The target was the Retrotransposon Copia-like N-terminal domain-containing protein from Mesangiospermae.

Target sequence: MENMSRMISLNGANYHLWKGTMEDLLFVKEFHVPVFEEQKPEKKTDEEWKLQHRQVCGLIRQWVDDNVLHHIETETDARSLWKKLEQLYARKTGNNKMYMIKKLIELRYQEGTPMTDHLNAFQGLLNKLSDMGIKFDDEIHGLWLLGTLPDSWE

Starting minibinder sequence: SPLSGRERERERERARRRSIRAVPIMRKPLEALHKVGVLDEDDFREGMRVLDRVKDSNNLAYISITVRNYGLSVVDRKMAQ

This is the structural model for those sequences.
Amino acid sequence: MENMSRMISLNGANYHLWKGTMEDLLFVKEFHVPVFEEQKPEKKTDEEWKLQHRQVCGLIRQWVDDNVLHHIETETDARSLWKKLEQLYARKTGNNKMYMIKKLIELRYQEGTPMTDHLNAFQGLLNKLSDMGIKFDDEIHGLWLLGTLPDSWE
Amino acid sequence: SPLSGRERERERERARRRSIRAVPIMRKPLEALHKVGVLDEDDFREGMRVLDRVKDSNNLAYISITVRNYGLSVVDRKMAQ
Repeated sequence: MENMSRMISLNGANYHLWKGTMEDLLFVKEFHVPVFEEQKPEKKTDEEWKLQHRQVCGLIRQWVDDNVLHHIETETDARSLWKKLEQLYARKTGNNKMYMIKKLIELRYQEGTPMTDHLNAFQGLLNKLSDMGIKFDDEIHGLWLLGTLPDSWE
Repeated sequence: SPLSGRERERERERARRRSIRAVPIMRKPLEALHKVGVLDEDDFREGMRVLDRVKDSNNLAYISITVRNYGLSVVDRKMAQ
């Protein structure tokens, strides 16, 4: 039984998680060849190959957000569509991943500011990291948050 | 005026207790970063060596800052690549 509940939509911030999940889906459906191979298999006709490309493009488009869809809505070549998403989102998401990790490590409570603002900033970083496929256990959340507080606090 | 011998001993004991509690806490974030792939195996091992070098310090802030600065150095290096 195919488990579509693990698939997520590409929103520009989660490219690496989306890519891994989409690759798995493509392999399970045996739709990977038009994405990863330039040459048509000898056993396929040109019309069968064109159809498979369109089918793969259609599948991929089901799993992107509307603002991403604008970039690819008319693509009929699966390899071109895949490379365009990589060009648009891979470096930005990768840099955003490391940037969010940096912000998490640097985060410190600024004394005199509302604690609720600090907690919201912390949760915001965790949410952005989760969208990028980086999830920590709840125990780690608590330990990391405690590490953001001044040493003079208990 | 200098602390009495009893006051110095109490201060050292409190500092030691804080340091003992900090080392396991600082290991877990490094382990988590390794598990999610931010630290590769070599970076993780170096992180553990950094923690080992400071684990007997009586200064909790020094341990925390040292480990966090190591984490930042790894992230900065990876962002430059």

All structures and effects on binding described here were predicted by computation, and none was measured experimentally.

## Mutant 1: A32K+L72V

In the starting binder, A32 in helix 1 lay against target F136 and I140, and L72 in helix 3 against target K102, I105 and E106. Together, the mutations gave a large predicted loss. The mutant could not be placed reliably on the target. A charge among hydrophobic residues, a shorter side chain at position 72, or both may have been responsible.

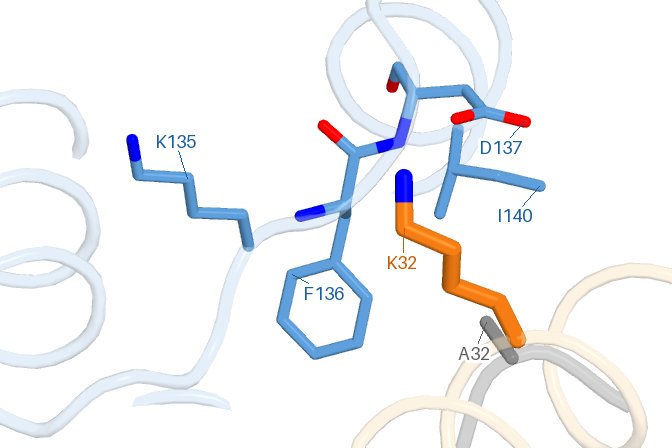
A32K, overlaid on the parent's pose, near target K135, F136, D137 and I140, with the old side chain gray, the new one orange and target residues blue. The close-ups each come from a single predicted structure, whose polar contacts are dashed; the text goes by what most predictions agree on, which may be fewer bonds.

## Mutant 2: V36M

Binder V36, in helix 1, touched target I134 and F136. Methionine was predicted to diminish binding relative to the parent sequence. No dependable complex emerged, so any poor fit of the long, flexible side chain remained conjecture.

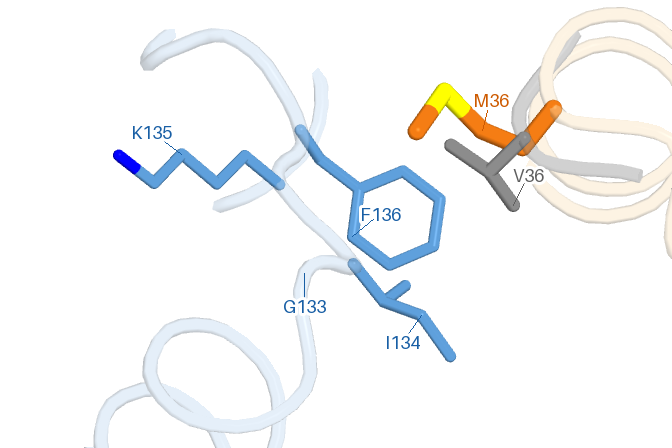
V36M beside target G133, I134, K135 and F136.

## Mutant 3: D76W

In helix 3, binder D76 formed a salt bridge with target K102. With tryptophan there, the design was far less likely to bind, by the model. Its position on the target was uncertain, but a bulky neutral ring could not have preserved the charge pair, which probably mattered.

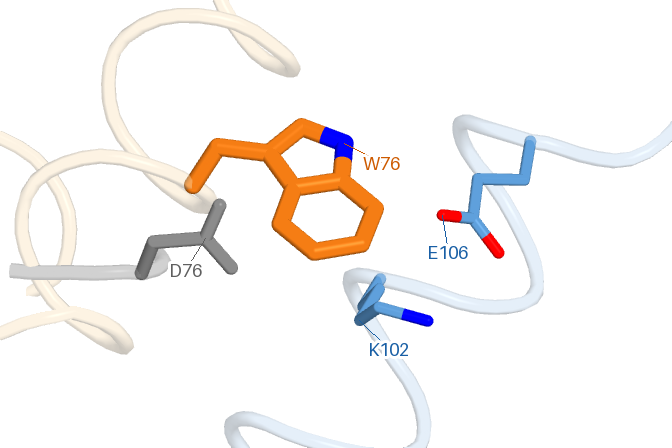
D76W with target K102 and E106.

## Mutant 4: V75F

The neighboring binder residue, V75, rested against target M98 and K102. Phenylalanine brought a large predicted loss. The model found no convincing arrangement, possibly because the ring was too large for the space between the helices.

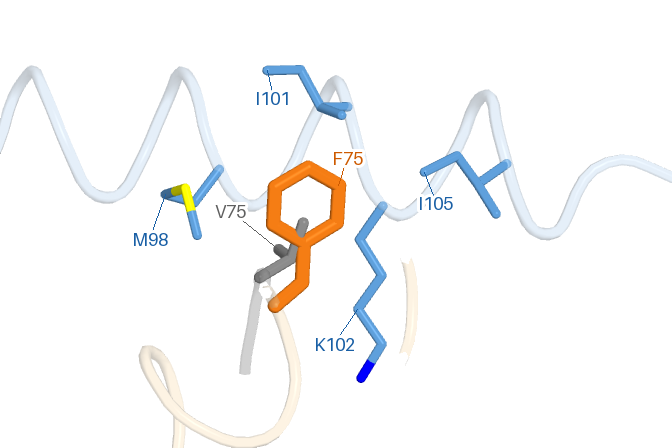
V75F among target M98, I101, K102 and I105.

## Mutant 5: V36Y

Tyrosine replaced binder V36 next to target I134 and F136. Predicted binding was essentially unchanged, and the parent sequence was retained. Y36 kept those contacts, reached target K135 and hydrogen-bonded to its backbone. Elsewhere, binder P29 met target L143, while binder R68 stopped packing against target R108. The added interactions apparently offered no net advantage.

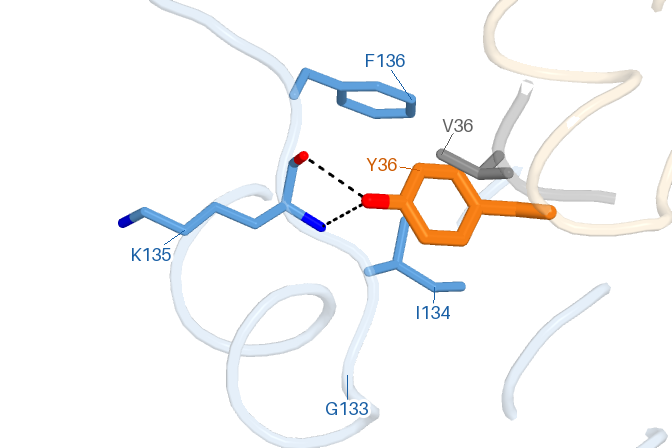
V36Y alongside target G133, I134, K135 and F136.

## Mutant 6: P29I

Binder P29 sat within helix 1, against target W144. Isoleucine produced a large predicted gain, and this mutant became the parent sequence. I29 still touched W144. Binder K35 gained a salt bridge with target D137 and binder L60 reached target D151, although binder R68 lost its packing against target G147. Because proline disrupts helical hydrogen bonding, isoleucine may have steadied the helix while giving the tryptophan a well-fitting hydrophobic partner.

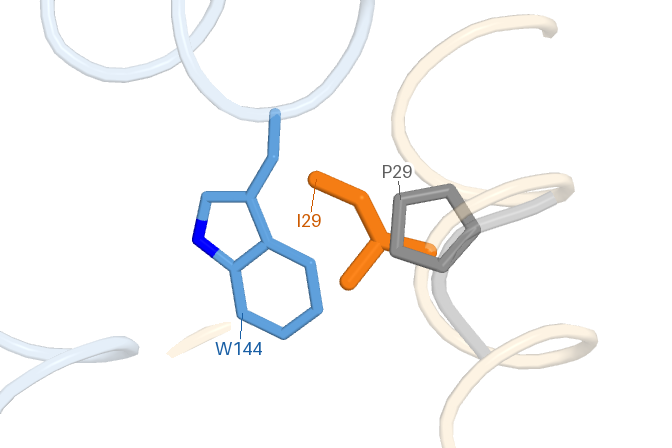
P29I next to target W144.

## Mutant 7: V38F+R68N

Binder V38, in a loop, contacted target M98 and I101. Binder R68, in helix 3, touched target I105 and hydrogen-bonded to the G147 backbone, close to the like-charged R108. The pair of mutations was predicted to diminish binding. F38 kept the valine's partners, N68 retained only I105, and binder L33 met target F136. The salt bridge from binder D76 to target K102 disappeared, as did the contact of binder M79 with target Y99. A looser hold by helix 3 was plausible, but neither mutation could be singled out.

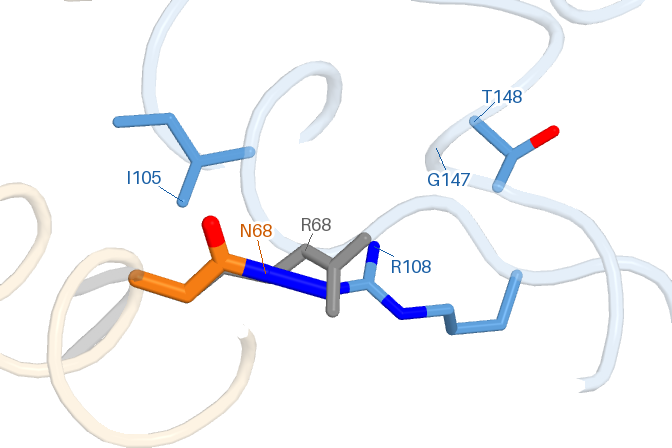
R68N with target I105, R108, G147 and T148.

## Mutant 8: I29A+L72F

These mutations replaced binder I29, against target W144, and binder L72, against target K102, I105 and E106. The model rated binding far less likely and gave no trustworthy complex. Alanine may have covered too little of W144, or phenylalanine may have crowded the target helix.

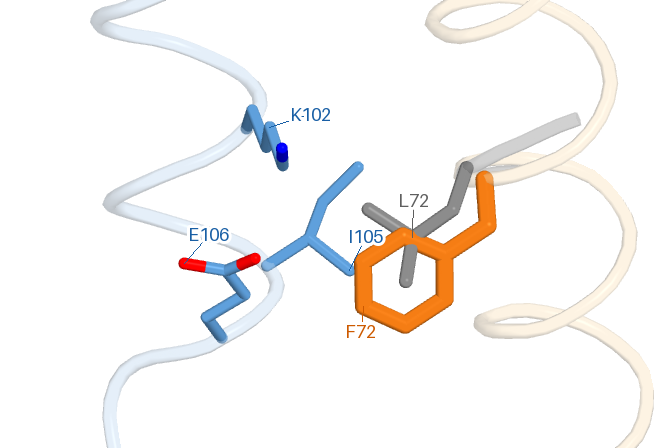
L72F facing target K102, I105 and E106.

## Mutant 9: K35M

In helix 1 of the parent sequence, K35 formed a salt bridge with target D137. Methionine led to a predicted loss. It made no persistent contact with the target, and although binder K28 gained contact with target I140, this seemingly did not make up for the missing charge pair.

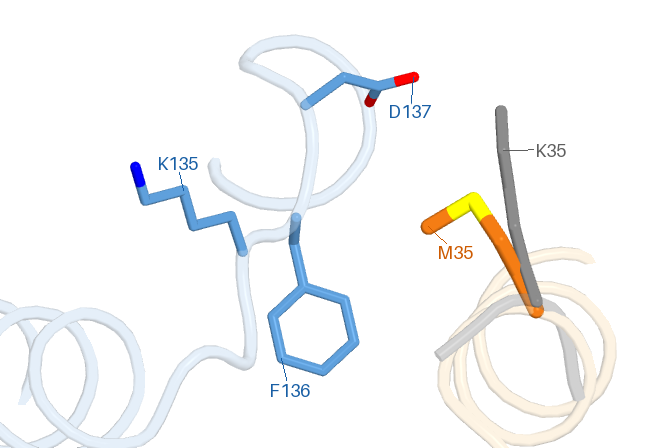
K35M near target K135, F136 and D137.

## Mutant 10: R68Y+M79V

Binder R68 touched target I105 and bonded to the G147 backbone, while binder M79, farther along helix 3, lay on target M98 and Y99. The combination was predicted to diminish binding sharply. Y68 contacted target I105, R108 and G147 and hydrogen-bonded to the W144 backbone, whereas V79 reached only M98. Losing Y99 or the arginine's interactions may have contributed, but the contacts did not readily explain so large an effect.

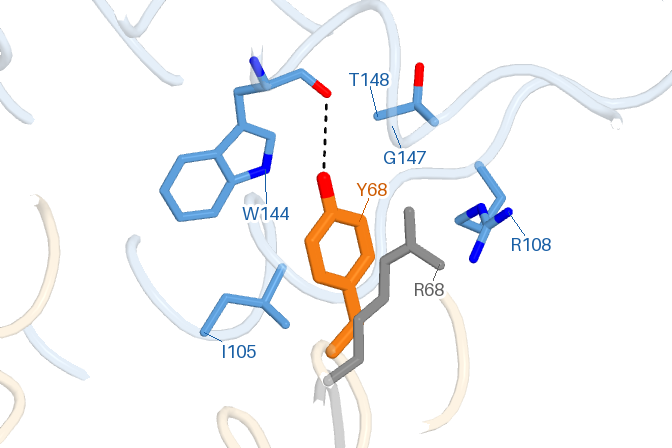
R68Y among target I105, R108, W144, G147 and T148.

## Mutant 11: V36Q

Glutamine took the place of binder V36 against target I134 and F136. A large predicted loss followed. Q36 kept both partners and hydrogen-bonded to the backbone of target K135, and binder L33 met target F136. However, binder K35 lost its salt bridge to target D137, and binder L72 lost contact with target K102. A polar amide probably suited this hydrophobic patch poorly, despite the hydrogen bond.

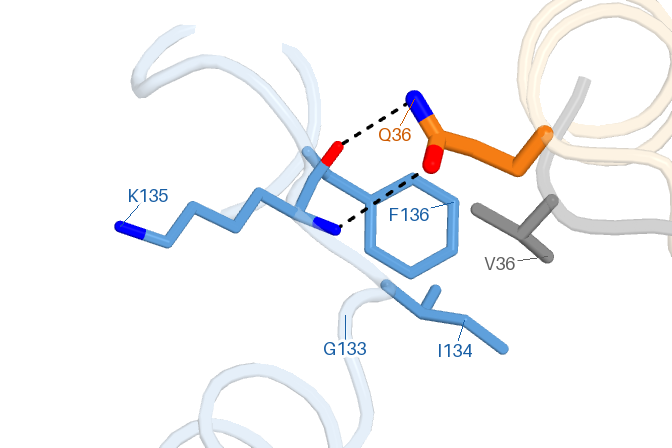
V36Q beside target G133, I134, K135 and F136.

## Mutant 12: L60K+R68N

In binder helix 3, L60 touched target D151, and R68 engaged target I105 and the G147 backbone. The double mutant was much less likely to bind, by the model. Lysine could in principle have paired with D151, but no reliable structure was available to show it. R68N had also been present in mutant 7, making it a suspect, although it was never tested alone.

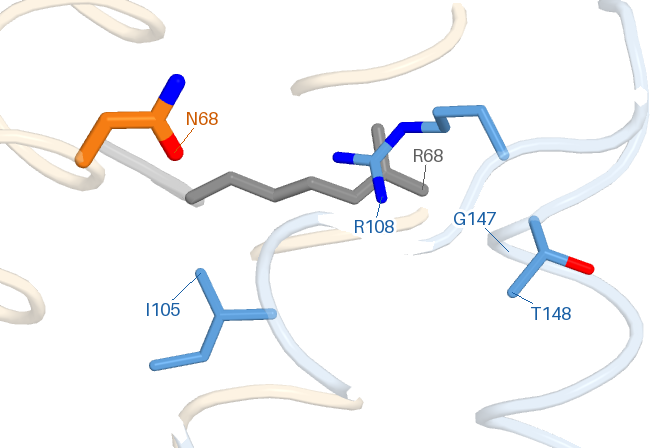
R68N near target I105, R108, G147 and T148.

## Mutant 13: I29W+V38M

Binder I29 lay against target W144, and binder V38 against target M98 and I101. Enlarging both caused a large predicted loss. The new residues kept those partners, and W29 also reached target I105. Yet the salt bridge from binder K35 to target D137 and the contact of binder L60 with target D151 vanished, suggesting that the extra bulk had shifted the binder.

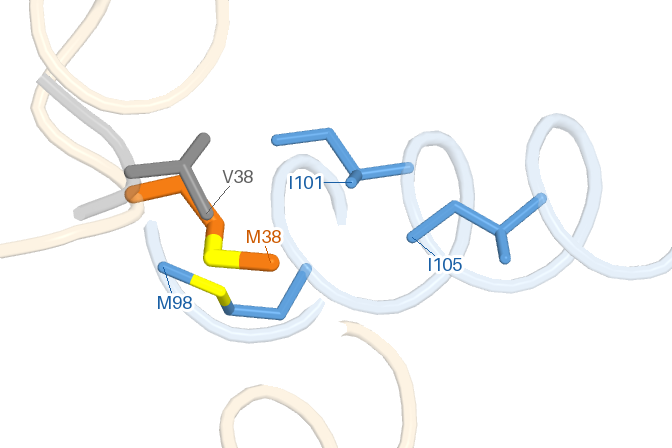
V38M with target M98, I101 and I105.

## Mutant 14: V36E

This mutation put glutamate where binder V36 met target I134 and F136. Predicted binding fell steeply, and the model could not settle on a bound arrangement. A negative charge was probably costly against these hydrophobic residues, perhaps more so with target D137 nearby.

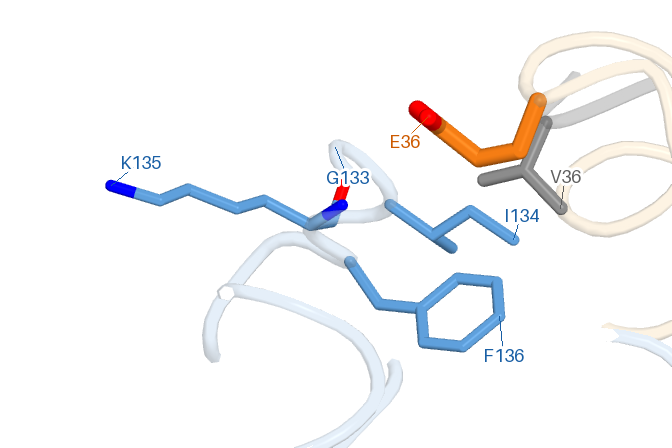
V36E alongside target G133, I134, K135 and F136.

## Mutant 15: L60G

Glycine removed the side chain of binder L60, which had rested on target D151. The mutation was predicted to boost binding and was carried into the parent sequence. G60 only grazed D151, but the backbone of binder A61 now hydrogen-bonded to that aspartate, and binder K28 touched target I140. Removing the leucine may have let the acidic target loop approach the binder's backbone.

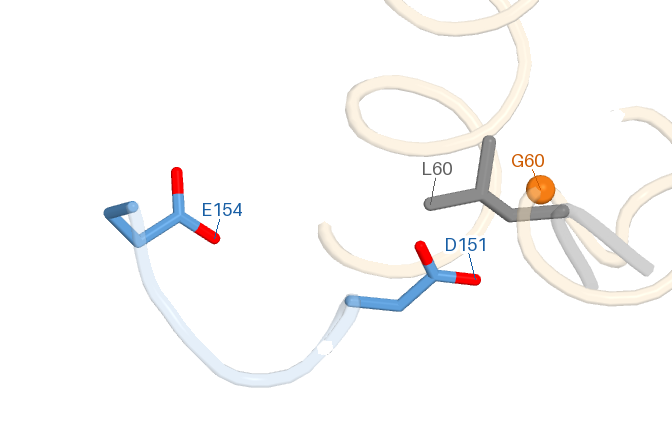
L60G near target D151 and E154.

## Mutant 16: P24Y+G71Q

Binder P24, in helix 1, had no lasting target contact, and binder G71, in helix 3, only brushed target I105. The mutations yielded a predicted gain, and both joined the parent sequence. Y24 lay against target L143 and Q71 against I105. Binder I25 and L33 gained contacts with target G147 and F136, respectively, while binder K28 lost target I140. Broader coverage of hydrophobic surface and the replacement of poor helix formers were both plausible causes, and the share of each mutation was unresolved.

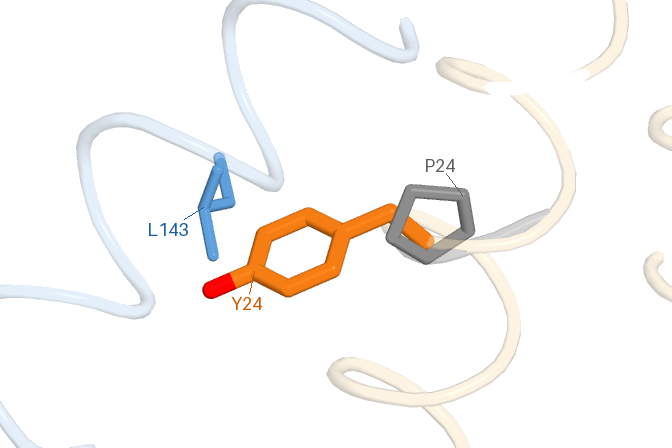
P24Y next to target L143.

## Mutant 17: A32L

Leucine replaced binder A32, which faced target F136 and I140. By the model, this mutant was less likely to bind than the parent sequence. L32 kept those contacts and added target W144, but binder K28 lost its salt bridge with target E139, and binder L33 and K78 parted from target F136 and M98, respectively. The larger side chain may have wedged the surfaces apart, a reading also compatible with the mutant containing A32K.

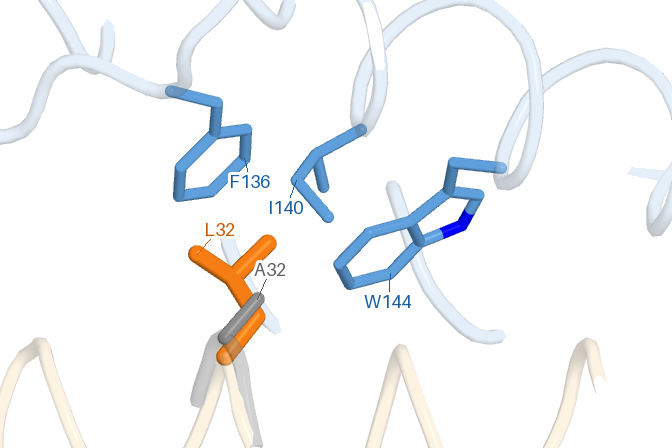
A32L among target F136, I140 and W144.

## Final design and target preferences

The best design was mutant 16, which carried P24Y+P29I+L60G+G71Q. It showed a large predicted gain over the starting binder, and its interface was modelled with confidence.

Final sequence: SPLSGRERERERERARRRSIRAVYIMRKILEALHKVGVLDEDDFREGMRVLDRVKDSNNGAYISITVRNYQLSVVDRKMAQ

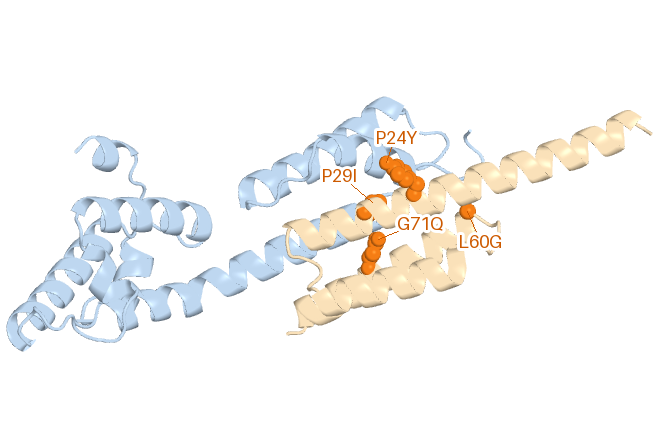
The final complex, with the target pale blue, the binder pale orange and side chains that differ from the start as orange spheres.

The predictions favored closely fitting hydrophobic side chains on two binder helices. In helix 1, I29, a small A32, L33 and V36 covered target I134, F136, I140 and W144, while Y24 and I25 covered target L143. Tyrosine was also tolerated at position 36, and V38 in the adjoining loop met target I101. In helix 3, L72, V75 and M79, joined by the long polar side chains of R68, Q71 and K78, lined the target surface around M98, Y99, K102 and I105.

Around this core, the model favored complementary charges, with binder K28, K35 and D76 paired to target E139, D137 and K102, respectively. It also preferred glycine to leucine at binder position 60, beside the backbone hydrogen bond to target D151.

The predictions argued against proline at binder position 29, extra bulk at 32 or 75, methionine, glutamine or glutamate at 36, and removal of the charge at 35 or 76. Replacements at 38, 68, 72 and 79, and alanine or tryptophan at 29, fared poorly but were tested only in pairs. Extra contacts at a mutated position did not improve predicted binding when salt bridges elsewhere were lost.